Scientist: What is the target?

Colleague: CcdB, a bacterial toxin that poisons DNA gyrase. The site combines strands, loops and part of a helix.

Scientist: The target sequence is MARFDVYANPGNHAATTPYLLDVQSDLLNGLDSRMVIPLRSLKHFPKVKLSTQLTPIFTIEGEKYLLETPKMGAIPLRVLKSHVTSLAQAQDQITAAMDFLFQGY

Our starting binder, a 94-residue minibinder, is SIEEQFRFVERMIERLRSIFEALVRELERRGDERSLRILREYFEEQMRRIRSLIEEARRNPERARRDLRDARRALNEAFLLFMHILQFLRQENQ

Here is the predicted structure of the unmutated complex.
Amino acid sequence: MARFDVYANPGNHAATTPYLLDVQSDLLNGLDSRMVIPLRSLKHFPKVKLSTQLTPIFTIEGEKYLLETPKMGAIPLRVLKSHVTSLAQAQDQITAAMDFLFQGY
Amino acid sequence: SIEEQFRFVERMIERLRSIFEALVRELERRGDERSLRILREYFEEQMRRIRSLIEEARRNPERARRDLRDARRALNEAFLLFMHILQFLRQENQ
């Protein structure tokens, strides 16, 4: 389990947001919870995004997904069972999105 | 002004301490010593990093804007984490 790993979303919104992005620091891997951001399917659920910096778009298995940064939240660790891929190569873009969430206050 | 940015960072530190203390109380109430140990260690490491950035910013005015931005980023990340963990723990009790 590493920061920026992508998991299948088993929850009740899985159709709209099929994946969860783990954004929790590796220093906190011992906790029973993980901080995640949902990844929205743009193919099936298009959305007019607010900002490319705030809600970047990633390709997973050939399809486009929107990182819904404002919907960040903690979930039980046991929910994250189905590892799909890693977005670690995009870490600068992801951390910039999280930082952008707070620049405007 | 740069002095306003220093004051803003200090206020953010106060807010982070406050939320961390609430998190500590909740973890103590639950008897979750393992999580408390992990989160306290994380908090102390972030505070060391933030203090180092502030000290560097005071010594090196040409770098102060960048150092204070980096301090704000560390504070924001920690605050988000603590807020969401605290909310998660409180929802589990209900």

Colleague: It meets the target mainly through its second and third helices. All structures and outcomes here are a model's predictions, plausible but untested by experiment.

Scientist: Take Leu80→Ile/Leu81→Asp in the binder's third helix. Leu80 rests on target Met72 and Phe102, and Leu81 on target Gln24 and Leu28.

Colleague: That is far less likely to bind than the start, by the model. No reliable pose emerges. Burying a charge may be costly, but either substitution could contribute.

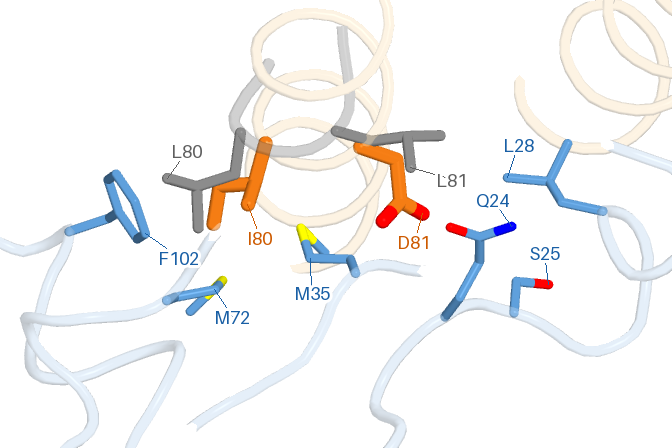
Leu80→Ile/Leu81→Asp near target Gln24, Leu28, Met72 and Phe102, with old side chains gray, new ones orange and target residues blue. Only one of the repeated predictions is pictured each time, with dashes for its possible hydrogen bonds; a bond that most other predictions lack is treated as absent in the text.

Scientist: And Ile85→Tyr? The isoleucine only grazes target Leu31, Ser33 and Ala74.

Colleague: The model makes binding far more likely, so this becomes the incumbent, the design to beat. Tyrosine packs against Leu31, probably because its ring reaches farther. Binder Asn76 also gains a hydrogen bond to target Asp99, while binder Leu39 leaves Leu31.

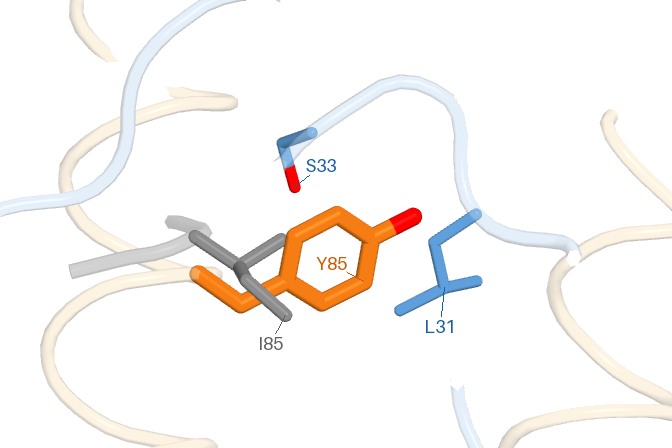
Ile85→Tyr beside target Leu31 and Ser33.

Scientist: What about Phe8→Arg/Tyr85→Ile? Phe8, in the first helix, touches target Tyr105, and Tyr85 covers target Leu31.

Colleague: Predicted binding becomes less likely. Arg8 finds no lasting partner, and Ile85 again only brushes the target. Losing the tyrosine probably matters, though Arg8's share is unknown.

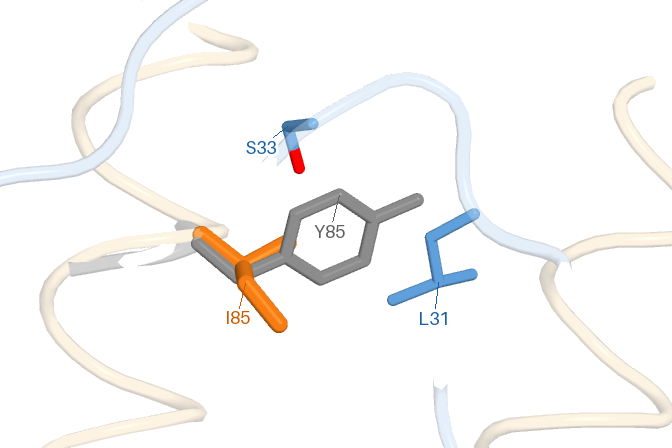
Tyr85→Ile beside target Leu31 and Ser33.

Scientist: In the second helix, Tyr42 lies on target Ser25, Leu27 and Leu28. What does Tyr42→His do?

Colleague: It leaves the design much less likely to bind, by the model. Histidine keeps both leucines but loses Ser25. Its smaller, more polar ring presumably covers this greasy patch poorly.

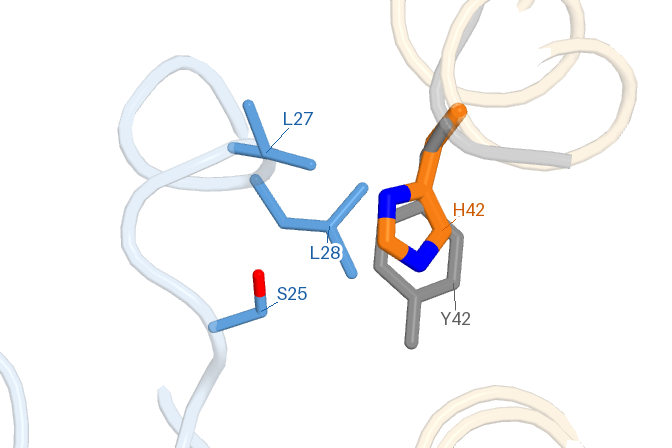
Tyr42→His against target Ser25, Leu27 and Leu28.

Scientist: And Leu80→Ile alone? In the incumbent, the leucine contacts target Met72 and Met98.

Colleague: Binding is less likely, the model says. Isoleucine meets target Met35 and Phe102 instead, and binder Asn76 loses its hydrogen bond. Branching next to the backbone may suit this helical position poorly.

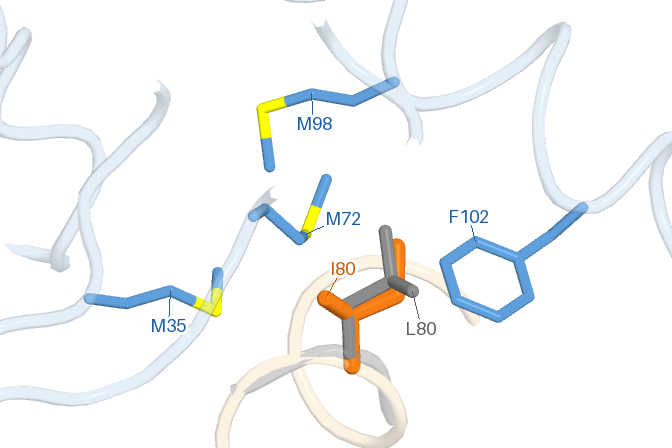
Leu80→Ile among target Met35, Met72, Met98 and Phe102.

Scientist: Suppose we combine Tyr42→Phe/Leu80→Met, changing the ring on target Ser25, Leu27 and Leu28 and the leucine on target Met72 and Met98.

Colleague: The predicted chance of binding is about the same, and the incumbent stays. Phenylalanine keeps the tyrosine's contacts, suggesting the hydroxyl is dispensable. Methionine adds target Met35 and Phe102, with no net gain for the pair.

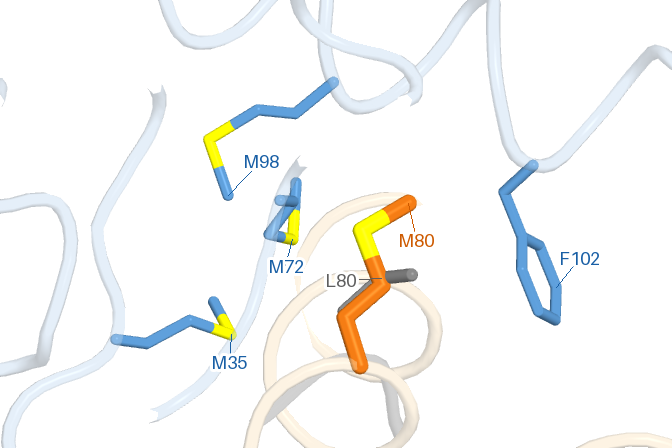
Leu80→Met among target Met35, Met72, Met98 and Phe102.

Scientist: Binder Phe88 spans target Ser33, Ala74, Ile75 and Pro76. How does Phe88→Val fare?

Colleague: By the model, it is far less likely to bind. Valine retains only Ala74 and seems too short to cover that surface.

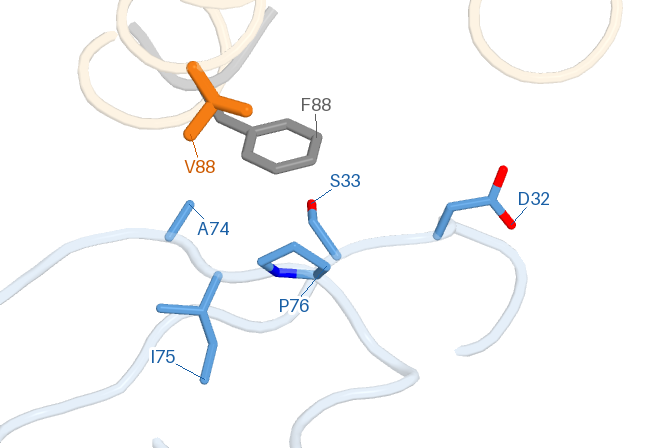
Phe88→Val near target Ser33, Ala74, Ile75 and Pro76.

Scientist: Consider Tyr42→Gln/Glu77→Arg. Tyr42 covers target Ser25, Leu27 and Leu28, while Glu77 forms a salt bridge with target Arg3.

Colleague: The modelled likelihood of binding drops sharply, and no dependable pose remains. Removing the ring and placing a positive charge near Arg3 could both hurt.

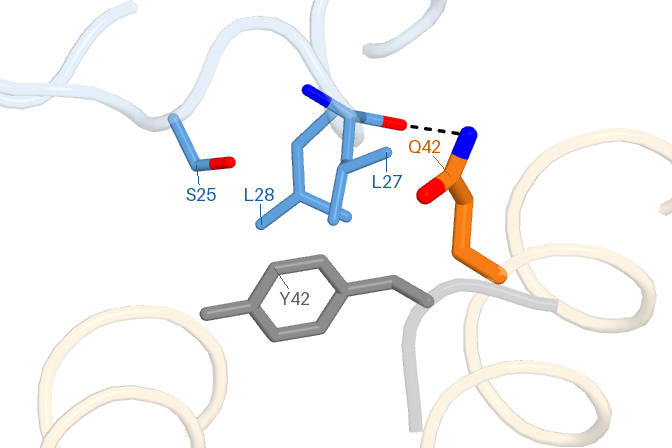
Tyr42→Gln beside target Ser25, Leu27 and Leu28.

Scientist: How about Gln46→Ala/Phe88→Ile? Gln46, in the second helix, skims target Leu27, and Phe88 lies across target Ser33 and Ala74 through Pro76.

Colleague: This pair is much less likely to bind, by the model, which cannot place it confidently. The valine result points toward the lost ring, although Ala46 may contribute.

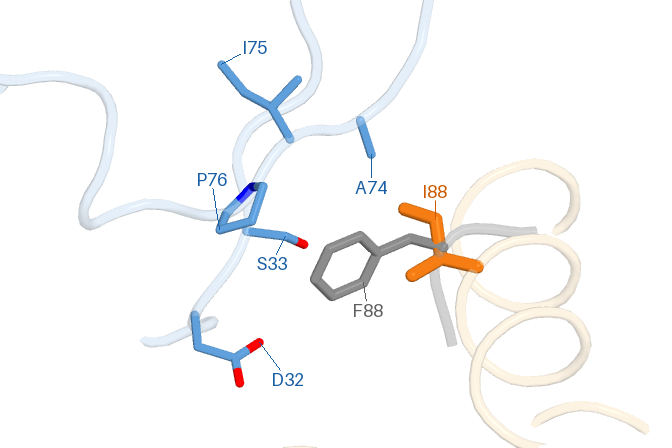
Phe88→Ile near target Ser33, Ala74, Ile75 and Pro76.

Scientist: Binder His84 sits against target Met35, Met72 and Gly73. What happens with His84→Leu?

Colleague: Binding becomes far less likely in the prediction. Leucine touches the same residues, so those contacts don't explain it. Histidine's flat shape or polarity may matter: in the starting design it hydrogen-bonds to Met72's backbone.

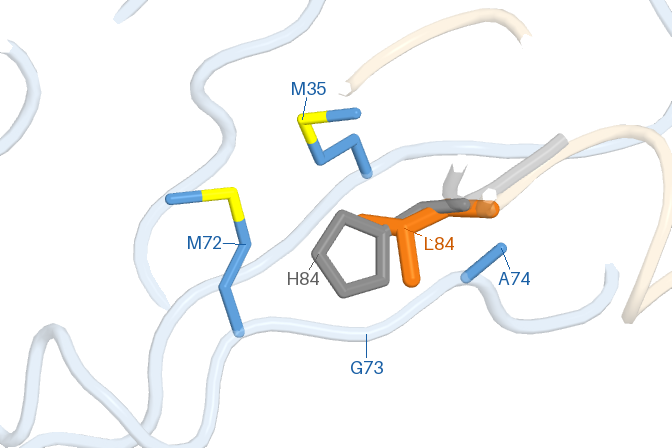
His84→Leu against target Met35, Met72 and Gly73.

Scientist: And Phe88→Gln, replacing the ring over target Ser33, Ala74, Ile75 and Pro76?

Colleague: The model rates it far less likely to bind. Glutamine hydrogen-bonds to Ser33 and keeps Ala74 and Ile75, but loses Pro76. A polar bond apparently cannot replace broad aromatic packing.

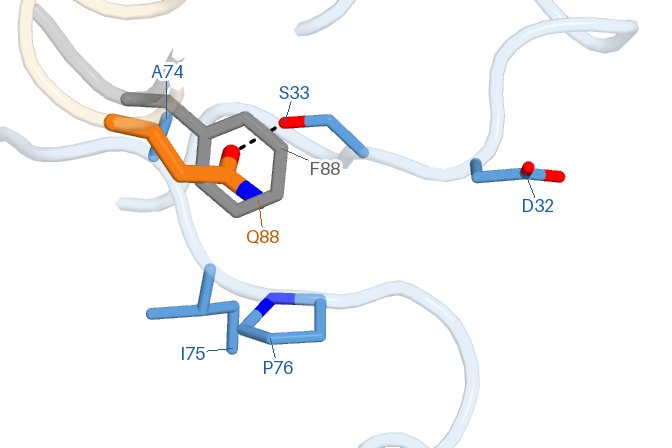
Phe88→Gln near target Ser33, Ala74, Ile75 and Pro76.

Scientist: Take Phe8→Ser/Glu77→Gly. Phe8 touches target Tyr105, and Glu77 pairs with target Arg3.

Colleague: The design is much less likely to bind, by the model, and has no trustworthy pose. Glycine removes the bridging charge and may loosen the helix, but its effect can't be separated from serine's.

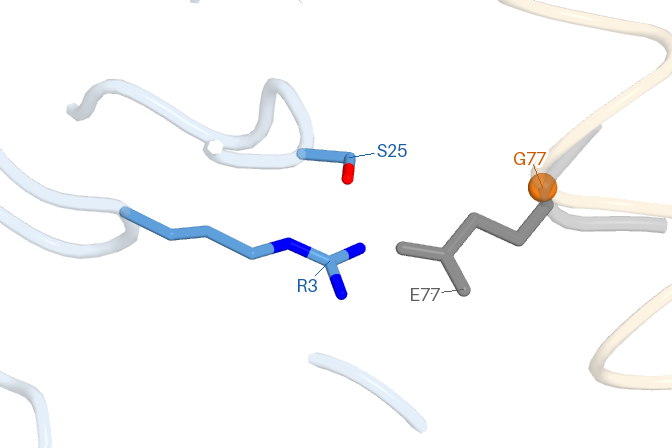
Glu77→Gly near target Arg3 and Ser25.

Scientist: What of Leu81→Lys? The leucine nestles against target Gln24, Leu28 and Met35.

Colleague: Its predicted chance of binding is far lower. Lysine keeps those neighbors, so the trouble may be a partly buried charge, with target Arg3 nearby.

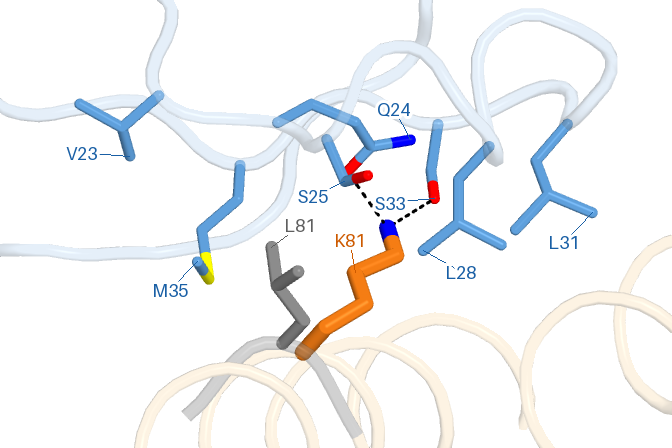
Leu81→Lys among target Gln24, Leu28 and Met35.

Scientist: And Leu80→Tyr, at the spot touching target Met72 and Met98?

Colleague: It is about as likely to bind as the incumbent, by the model. Tyrosine leans on target Phe102 instead, perhaps an even trade. Binder Asn76 loses its hydrogen bond here too, so that bond seems nonessential.

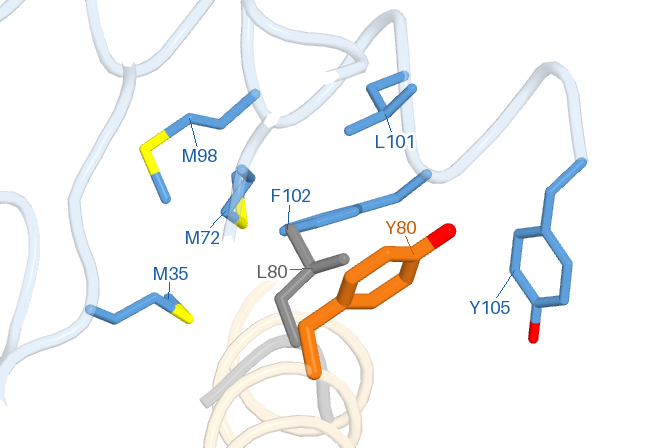
Leu80→Tyr near target Met72, Met98 and Phe102.

Scientist: What does Glu77→Pro do, given the glutamate's salt bridge to target Arg3?

Colleague: The model finds binding less likely. Proline makes no persistent target contact. The lost bridge and strain on the helix are both plausible causes.

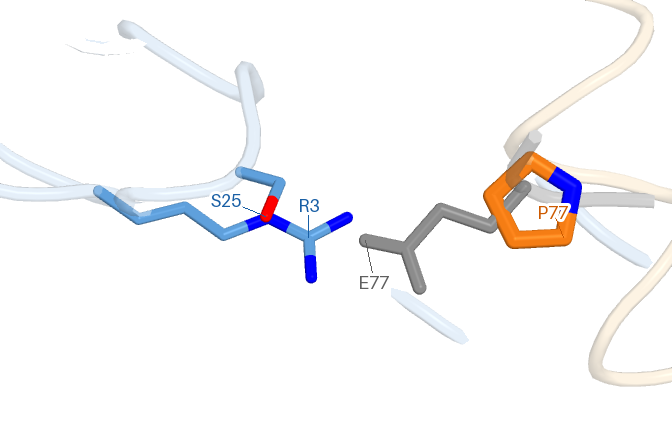
Glu77→Pro near target Arg3 and Ser25.

Scientist: Consider Phe79→Trp/Leu80→Tyr. Phe79 touches target Phe102, and Leu80 touches target Met72 and Met98.

Colleague: The predicted likelihood of binding is essentially unchanged. Trp79 has no stable contact, while Tyr80 meets Phe102. Since Tyr80 alone fares similarly, Phe79's contact looks expendable in this setting.

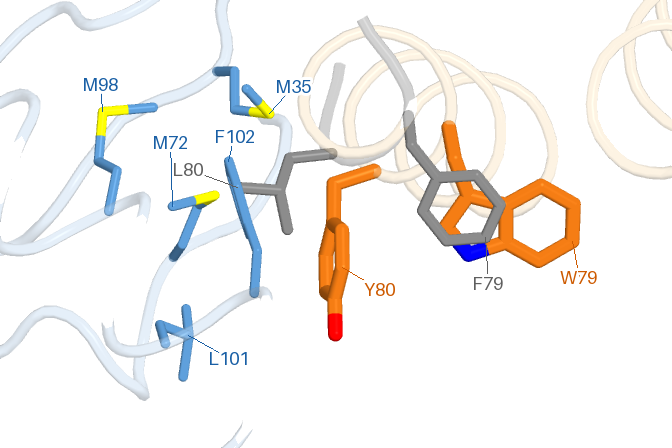
Phe79→Trp/Leu80→Tyr near target Met72, Met98 and Phe102.

Scientist: Binder Arg34, in the second helix, rests on target Gly30 and hydrogen-bonds to its backbone. What about Arg34→Asn?

Colleague: By the model, binding is roughly as likely as before, so the incumbent stands. Asparagine hardly reaches Gly30, suggesting that this contact contributes little.

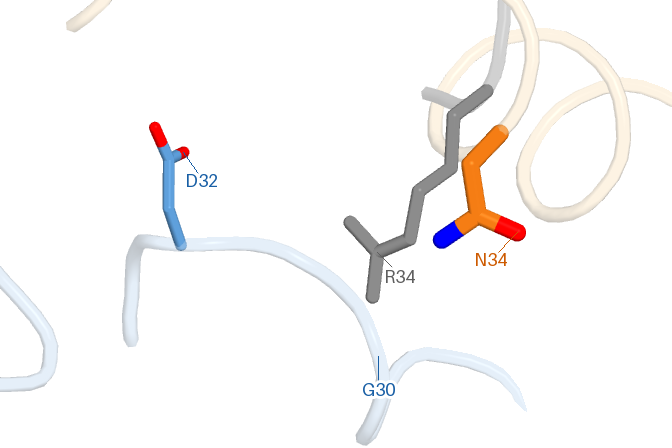
Arg34→Asn near target Gly30 and Asp32.

Scientist: And Gln46→Glu/Leu81→Gln? Gln46 grazes target Leu27, and Leu81 contacts target Gln24, Leu28 and Met35.

Colleague: This design is more likely to bind, by the model, and becomes the incumbent. Gln81 keeps the leucine's contacts, packs against target Ser25, and hydrogen-bonds to the backbone of target Val23 and Ser25. Glu46 still only grazes Leu27. A neutral amide may satisfy that loop without burying a charge, though neither substitution appears alone.

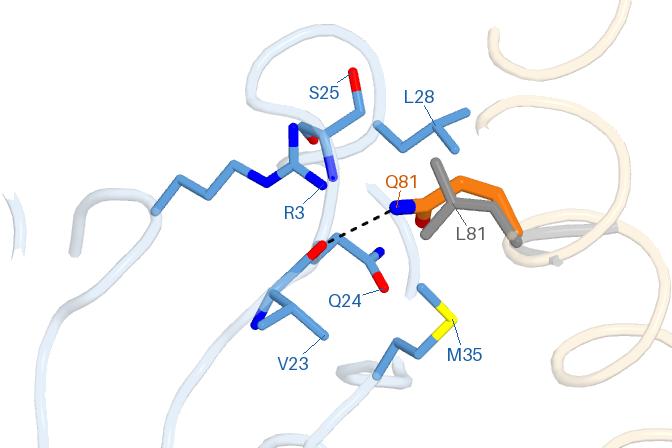
Leu81→Gln among target Val23, Gln24, Ser25, Leu28 and Met35.

Scientist: From there, what about Arg34→Met/Tyr42→Trp? Arg34 bonds to target Gly30, and Tyr42 covers target Leu27 and Leu28.

Colleague: Predicted binding is far less likely, with no convincing pose. Given that asparagine is tolerated at 34, tryptophan's bulk is the likelier cause, but methionine isn't cleared.

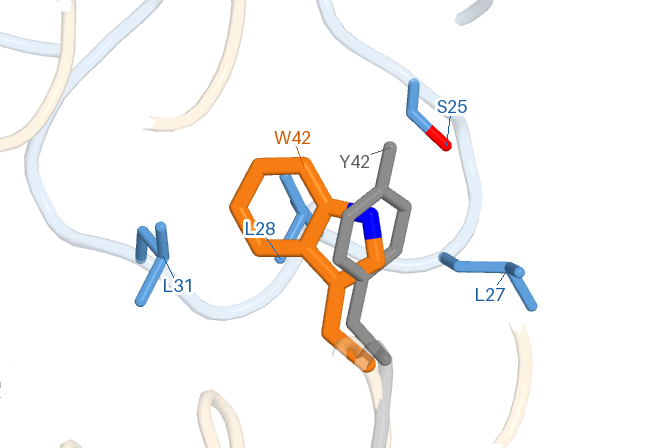
Tyr42→Trp laid onto the earlier design's pose, beside target Ser25, Leu27, Leu28 and Leu31.

Scientist: Which design is best overall?

Colleague: The one carrying Gln46→Glu/Leu81→Gln/Ile85→Tyr. It has a confidently predicted interface and is far more likely to bind than the start, by the model. Its sequence is SIEEQFRFVERMIERLRSIFEALVRELERRGDERSLRILREYFEEEMRRIRSLIEEARRNPERARRDLRDARRALNEAFLQFMHYLQFLRQENQ

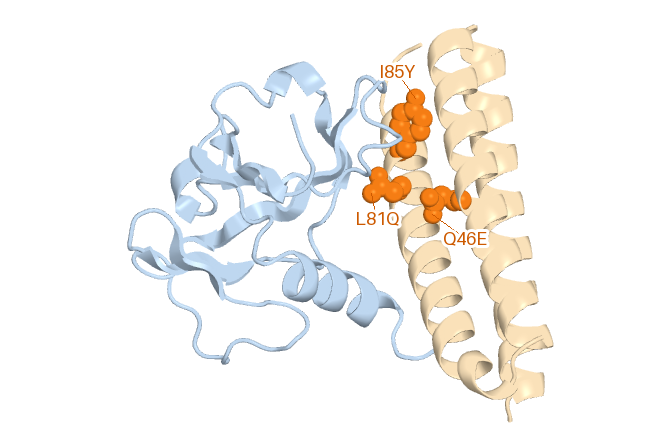
The final complex, with the target pale blue, the binder pale orange and side chains that differ from the start as orange spheres.

Scientist: So what does this target want from a binder?

Colleague: The predictions favor aromatic rings at three binder positions: phenylalanine at 88 across target Ala74 through Pro76, tyrosine at 85 on target Leu31, and tyrosine or probably phenylalanine at 42 on target Leu27 and Leu28. They also favor histidine at 84 against target Met72, glutamate at 77 opposite target Arg3, and glutamine at 81 bonding to the target loop's backbone, seen only alongside Glu46.

Position 80 accepts leucine, tyrosine and apparently methionine, and the contacts at 34 and 79 look less important. The predictions argue against charge at 81, isoleucine at 80, leucine at 84, losing Glu77, and smaller side chains at 42 or 88.